Changing a helical minibinder against a fungal BRCT domain-containing protein

The starting design is an 87-residue, three-helix minibinder that lays its first helix across a BRCT domain-containing protein from Agaricales. Every structure and binding effect described here comes from computation rather than experiment.

The target, which may be one domain of the protein: MYLHFGGYKCTPEQIHALFKARGVELVEGWYTVLANRYLSKENLKARLRSYDYEGHHCFLIVTHKTTTDDSIPSRRGVSFEENDHARSIKAEMGLQDVEFVTTAVYV

The starting binder: GFRRLRERFRDPDDIEDYFEEHIMSILEAYEAGGKDLERFFKKAKKFERAFQKFVERMKRGGESWEENIEDFEELAEEMEEFFRRLQ

Target residues are always marked as such, and all others belong to the binder. Around the start of helix 1, the acids D11, D13, D14, E16, D17 and E20 form salt bridges with target K65, R49 or both. Farther along, I23 touches target W30 and V33, while M24 and E31 meet target R37. Helix 2 brings F41, A44 and E48 against target W30, and K59 to the target's strands.

What does E31A/E48V/M58A/K59E do to the starting design? It is expected to hurt greatly, and the mutant cannot be placed reliably on the target. Alanine cannot keep E31's salt bridge to target R37, and valine shortens a side chain that rested on target G29 and W30. M58 only grazed the target, but K59E reverses a charge that was hydrogen-bonded to the backbone of target S50. Any of these could contribute.

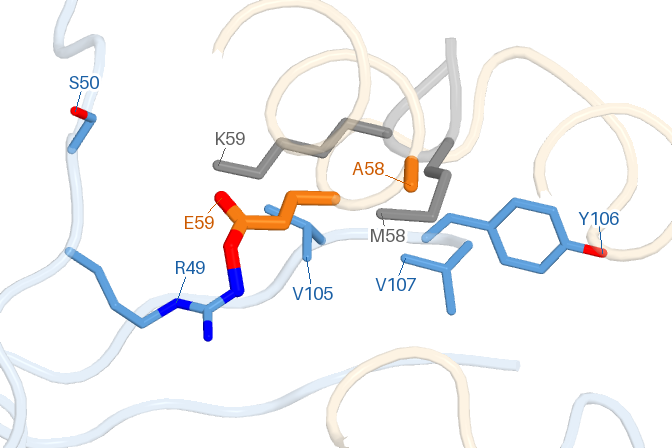
K59E and M58A near target R49, S50, V105 and V107, with old side chains in gray, new ones in orange and target residues in blue. In every panel, a dashed line is a polar contact in that particular model; the text counts only contacts that most of the models share.

How does D13E/I23V/L27V/M58S fare? This set is also expected to hurt badly, leaving no dependable binding geometry. D13E keeps the charge that paired with target R49 and K65 but carries it farther out, while I23V trims a nonpolar contact with target W30 and V33. L27 and M58, both marginal contacts, shrink too. Modest changes may add up, though their shares cannot be separated.

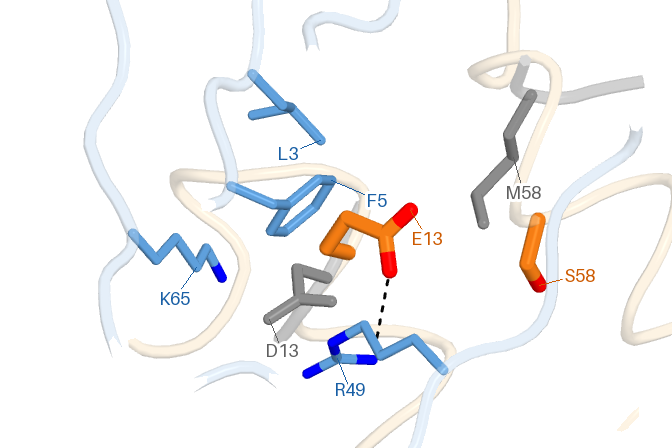
D13E and M58S, shown with target L3, F5, R49 and K65.

What about D13L/E20Y/F41D/K45Y? It is expected to hurt severely, so the start remains the running best. No trustworthy complex emerges, but the old contacts suggest reasons. Both D13 and E20 lose the charge that complemented target R49, and an acid replaces the F41 ring among the nonpolar target residues V27, W30 and L34. K45 had only brushed target W30.

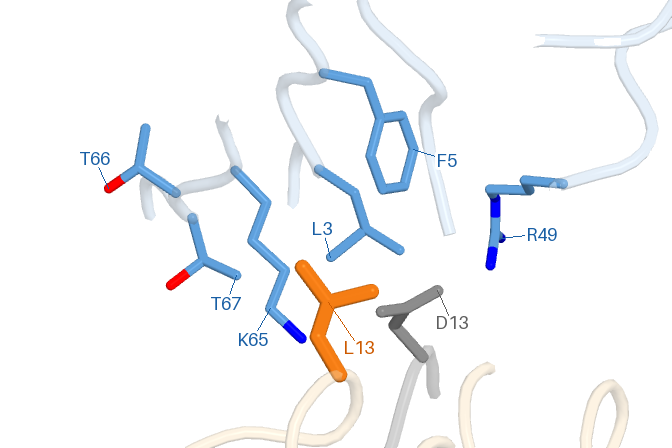
D13L beside target L3, F5, R49 and K65.

What happens with M24W alone, in helix 1? It is expected to help, and the mutant becomes the running best. Methionine leaned only on target R37. Tryptophan spreads across target N36, R37 and S40 and hydrogen-bonds to the backbone of target V33, while E20 settles against target N36. A broad ring with its own hydrogen-bond donor probably suits this partly polar helix surface.

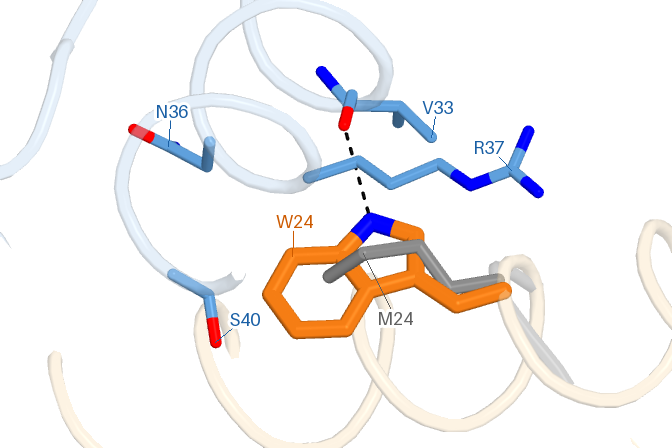
M24W with target V33, N36, R37 and S40.

With W24 carried forward, what follows from D14T/E20S/E28D/F41G? The combination is expected to hurt a great deal, and its position on the target becomes uncertain. It removes the acids through which D14 paired with target K65 and E20 with target R49. Glycine erases the F41 side chain and may also loosen helix 2. E28 had only skimmed target R37, and the effect of shortening it is hidden among the rest.

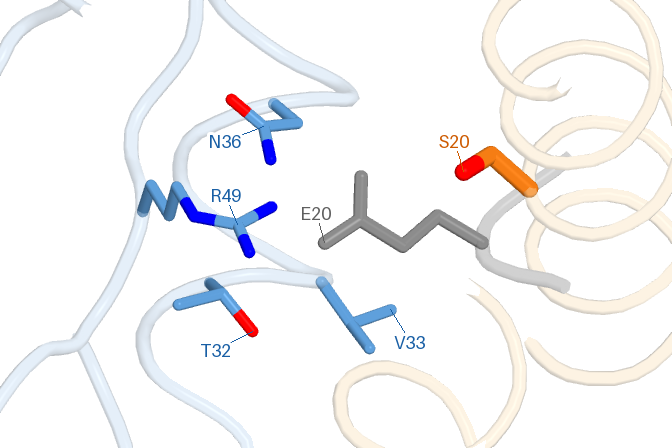
E20S with target T32, V33, N36 and R49.

Does V55I, in helix 2, make a difference? It is expected neither to help nor to hurt, and is not kept. Neither side chain makes a lasting contact with the target, so the extra carbon presumably has nothing there to cover.

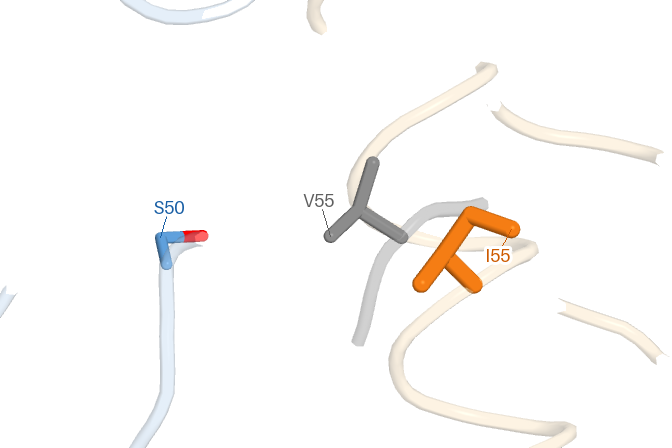
V55I, shown with target S50.

How does D13E/D14N/F41N/K59R compare with the running best? It is expected to hurt heavily, with no convincing placement. The acids facing target K65 are lengthened or neutralized, a small polar amide replaces the F41 ring, and arginine replaces a lysine hydrogen-bonded to target S50. Each mutant that has lost F41 has fared badly, which suggests that the ring matters, although other changes always accompany its loss.

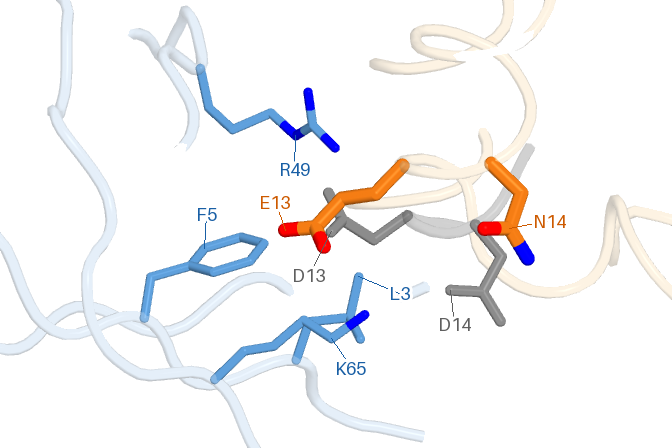
D13E and D14N, overlaid on the earlier design's pose, with target L3, F5, R49 and K65.

What if the only change is K59H? The expected effect is neutral, and lysine stays. Histidine gives up the hydrogen bonding to target S50 and rests against target R49 instead. Either the new contact compensates for the old, or this spot on helix 2 contributes little.

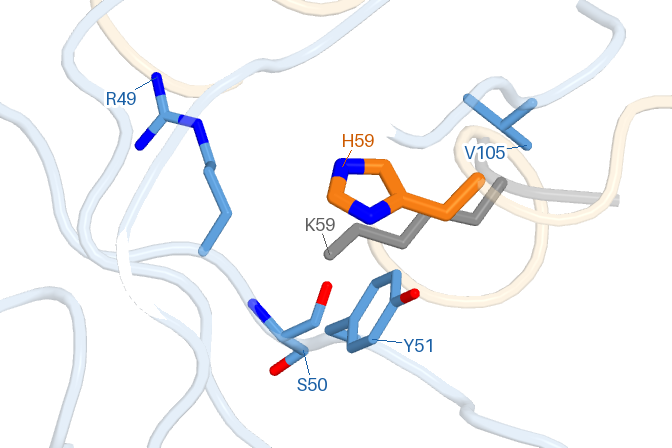
K59H near target R49, S50, Y51 and V105.

What comes of E20K, in the middle of helix 1? This single change is expected to hurt greatly, and no reliable bound arrangement remains. Glutamate hydrogen-bonded to target T32 and N36, lay against target V33 and formed a salt bridge with target R49. Lysine's charged tip cannot accept hydrogen bonds and would probably repel that arginine. With nothing else changed, the loss can be assigned to position 20.

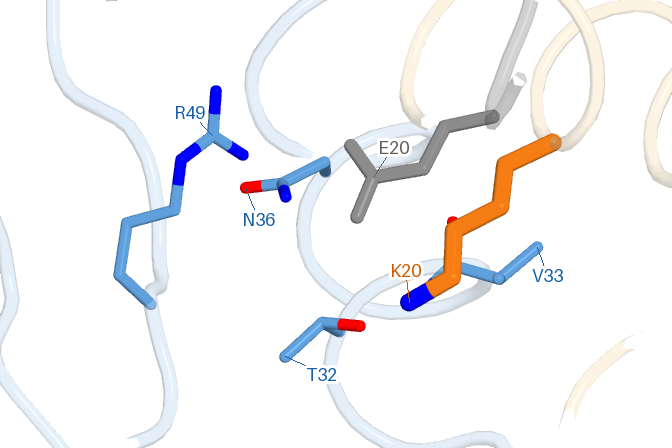
E20K, overlaid on the earlier design's pose, with target T32, V33, N36 and R49.

And D13Y, near the start of that helix? It is expected to leave binding about the same, and is not adopted. Tyrosine forfeits the salt bridges to target R49 and K65 but lies against target L3, F5 and R49. Nearby, D11 and E16 lose some close contact. Covering nonpolar surface on the target's strands may roughly repay what is lost.

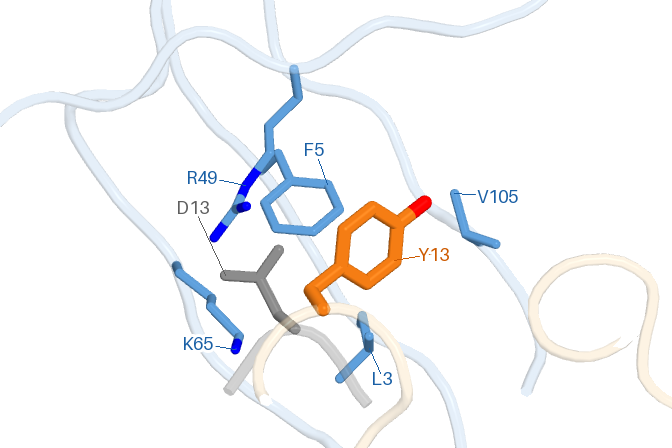
D13Y among target L3, F5, R49 and K65.

Where does W24F/E48V/M58L/K59S lead? It is expected to hurt sharply, and the mutant finds no clear seat on the target. Phenylalanine lacks the ring NH that tryptophan can offer the backbone of target V33. Valine, a poorer helix former, replaces E48 beside target W30, and serine has far less reach than K59. M58 was only a glancing contact, but no single change can be blamed or cleared.

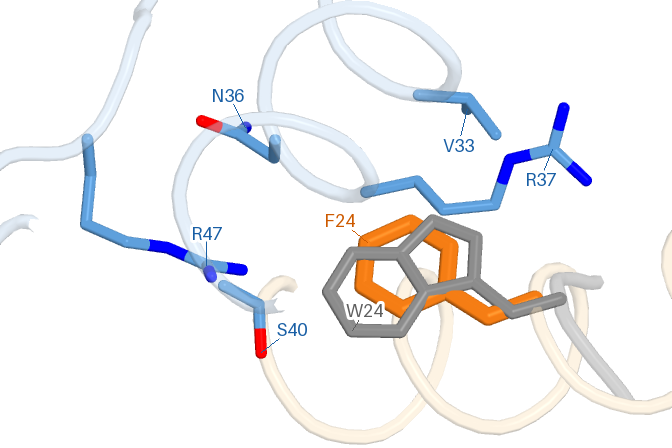
W24F with target V33, N36, R37 and S40.

What is the effect of E31D, toward the end of helix 1? It is expected to hurt. Glutamate formed a salt bridge with target R37, whereas aspartate holds no persistent contact, and E20 also sits less snugly against target N36. The charge is unchanged, so the likely problem is a side chain one carbon too short.

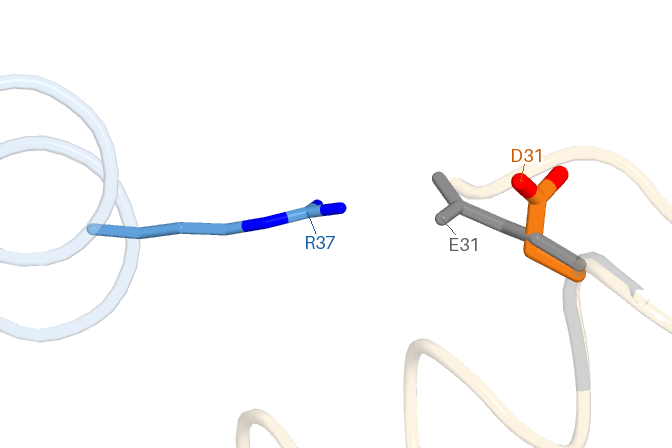
E31D and target R37.

How about L37I, in the binder's helix 2? No real change in binding is expected, so leucine stays. Both isomers merely graze target R37, and moving the branch point seems to matter little at this edge of the interface.

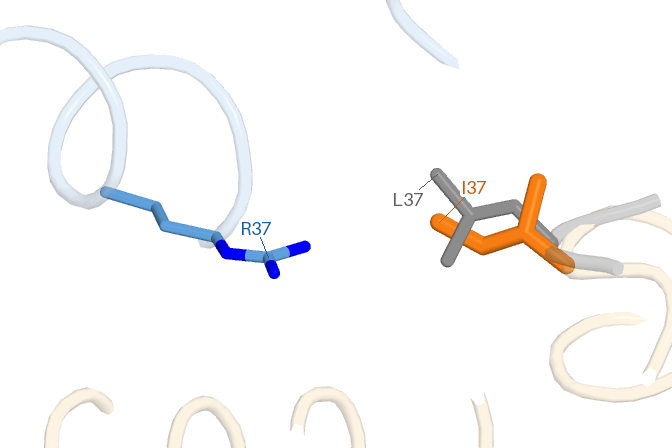
The binder's L37I beside target R37.

What does the same swap do in helix 1, as L27I? Here it is expected to help, and I27 joins W24 in the running best. Leucine lightly touched target L34 and R37, and isoleucine just as lightly touches target V33 and R37, which explains little. Elsewhere, D17 gains a salt bridge to target R47 and M79 comes against target W30, so the benefit may arise from a small shift in how the binder sits.

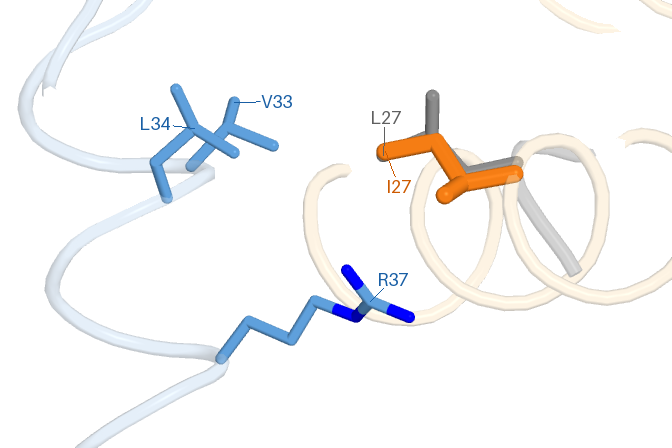
L27I near target V33, L34 and R37.

On this background, what does D13W do? It is expected to hurt considerably. Like tyrosine before it, tryptophan trades the salt bridges for contact with target L3, F5 and R49. This time, however, D14 also loses its pairing with target K65, D17 its pairing with target R47, and E20 its close fit to target T32, although F19, I23 and A44 gain contact with target W30. Since tyrosine was tolerated on the earlier background, the larger ring may be displacing the neighbouring acids.

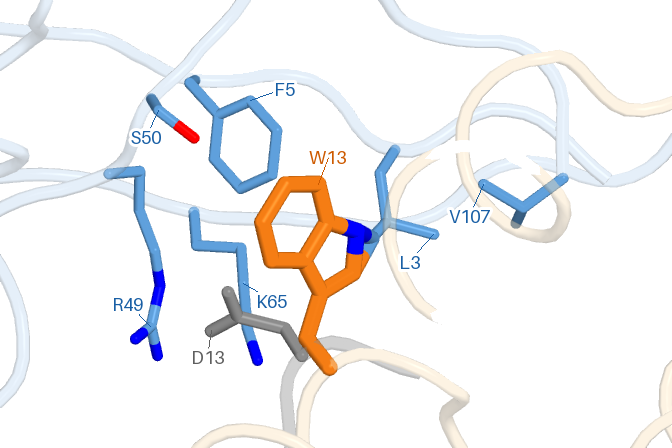
D13W among target L3, F5, R49 and K65.

What results from I26F/E28D/A44M/A76L? Together these changes are expected to help, and all four enter the running best. D28 forms a salt bridge with target R37 where E28 had no lasting partner, and M44 lies against target W30, which alanine scarcely reached. I23 also closes on that ring, while D17 loses target R47 and E20 and E48 lose some close contact. Positions 26 and 76 have no regular target contact before or after, though they might affect the binder's own packing. D28 and M44 are plausible sources of the gain, but neither is tested alone.

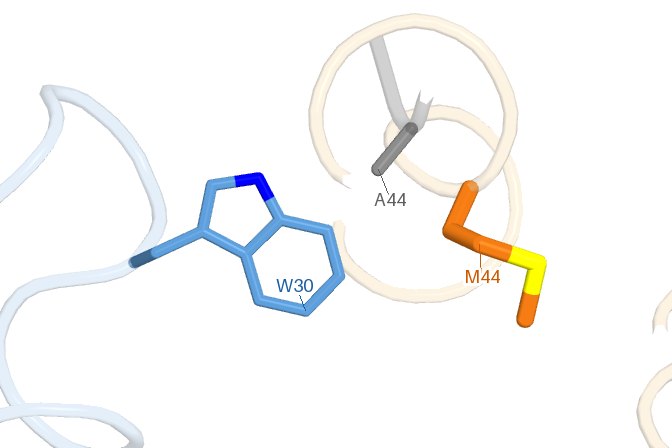
A44M beside target W30.

How does E16Q/D17W/W24L/K59Y fare against that design? It is expected to hurt. Positions 16 and 17 give up their salt bridges to target R49, and E20 loses its own as well. Q16 now only brushes target R47, and W17 leans on it. L24 touches target V33 and R37 without tryptophan's hydrogen bond. Y59 hydrogen-bonds to target R49 and covers target V105 and V107, but this and some new contact elsewhere apparently cannot offset the losses.

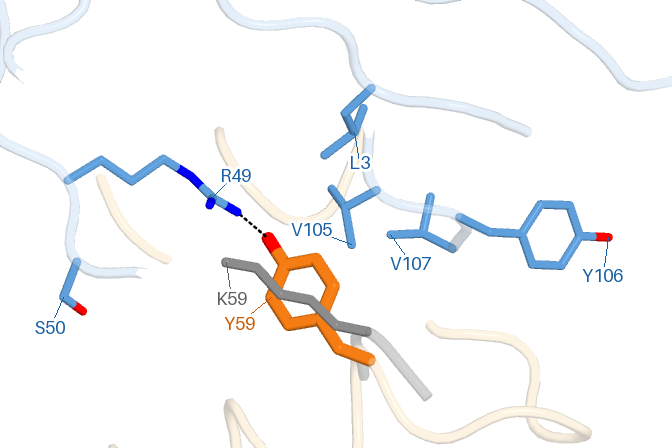
K59Y with target R49, S50, V105 and V107.

What happens with E48P, within helix 2? It is expected to hurt severely, and the mutant cannot be positioned with confidence. Glutamate rested against target W30. Proline removes that side chain and lacks the backbone NH needed for helical hydrogen bonding, so it probably distorts the helix that also presents F41 and M44.

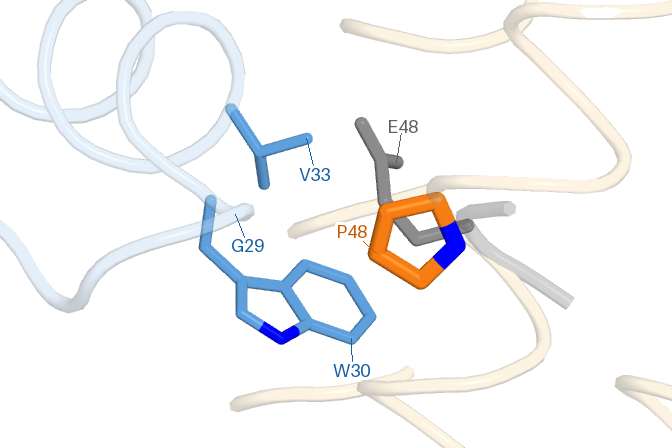
E48P, overlaid on the earlier design's pose, with target G29, W30 and V33.

The best design overall carries M24W/I26F/L27I/E28D/A44M/A76L. It is predicted to bind far better than the start, and its interface is modelled with confidence.

Its sequence: GFRRLRERFRDPDDIEDYFEEHIWSFIDAYEAGGKDLERFFKKMKKFERAFQKFVERMKRGGESWEENIEDFEELLEEMEEFFRRLQ

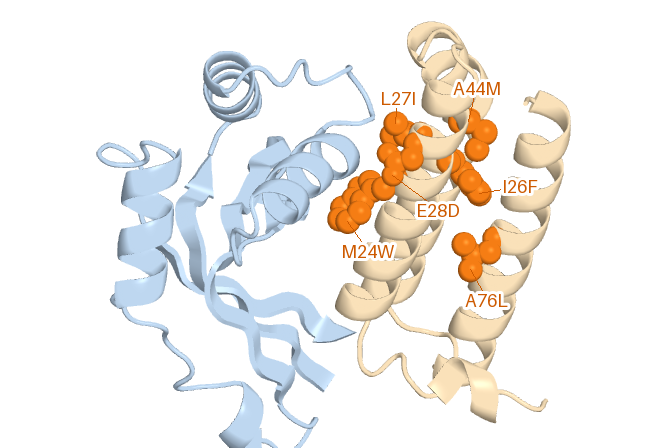
The whole final complex, with the target in pale blue, the binder in pale orange and side chains that differ from the start as orange spheres.

The predictions favor a binder that meets the target's positive charges with well-placed acids. D11, D13 and D14 face target K65, while D13, E16, D17 and E20 gather around target R49, with the clearest evidence for E20. Target R37 pairs with aspartate at 28 and glutamate at 31, where the longer side chain appears necessary. Beside these charges, the predictions favor tryptophan at 24 and isoleucine at 27 along the target's helix, and nonpolar cover for target W30 from I23, F41 and M44, although those three are changed only in combinations.

There is some predicted freedom in L37I, V55I, K59H and D13Y, none of which brings a gain. The changes to avoid are a positive charge at 20, a shorter acid at 31, tryptophan at 13 and proline at 48. The combined mutants also warn, less directly, against shrinking W24, stripping the acids around target R49, or replacing F41 with a small or polar residue.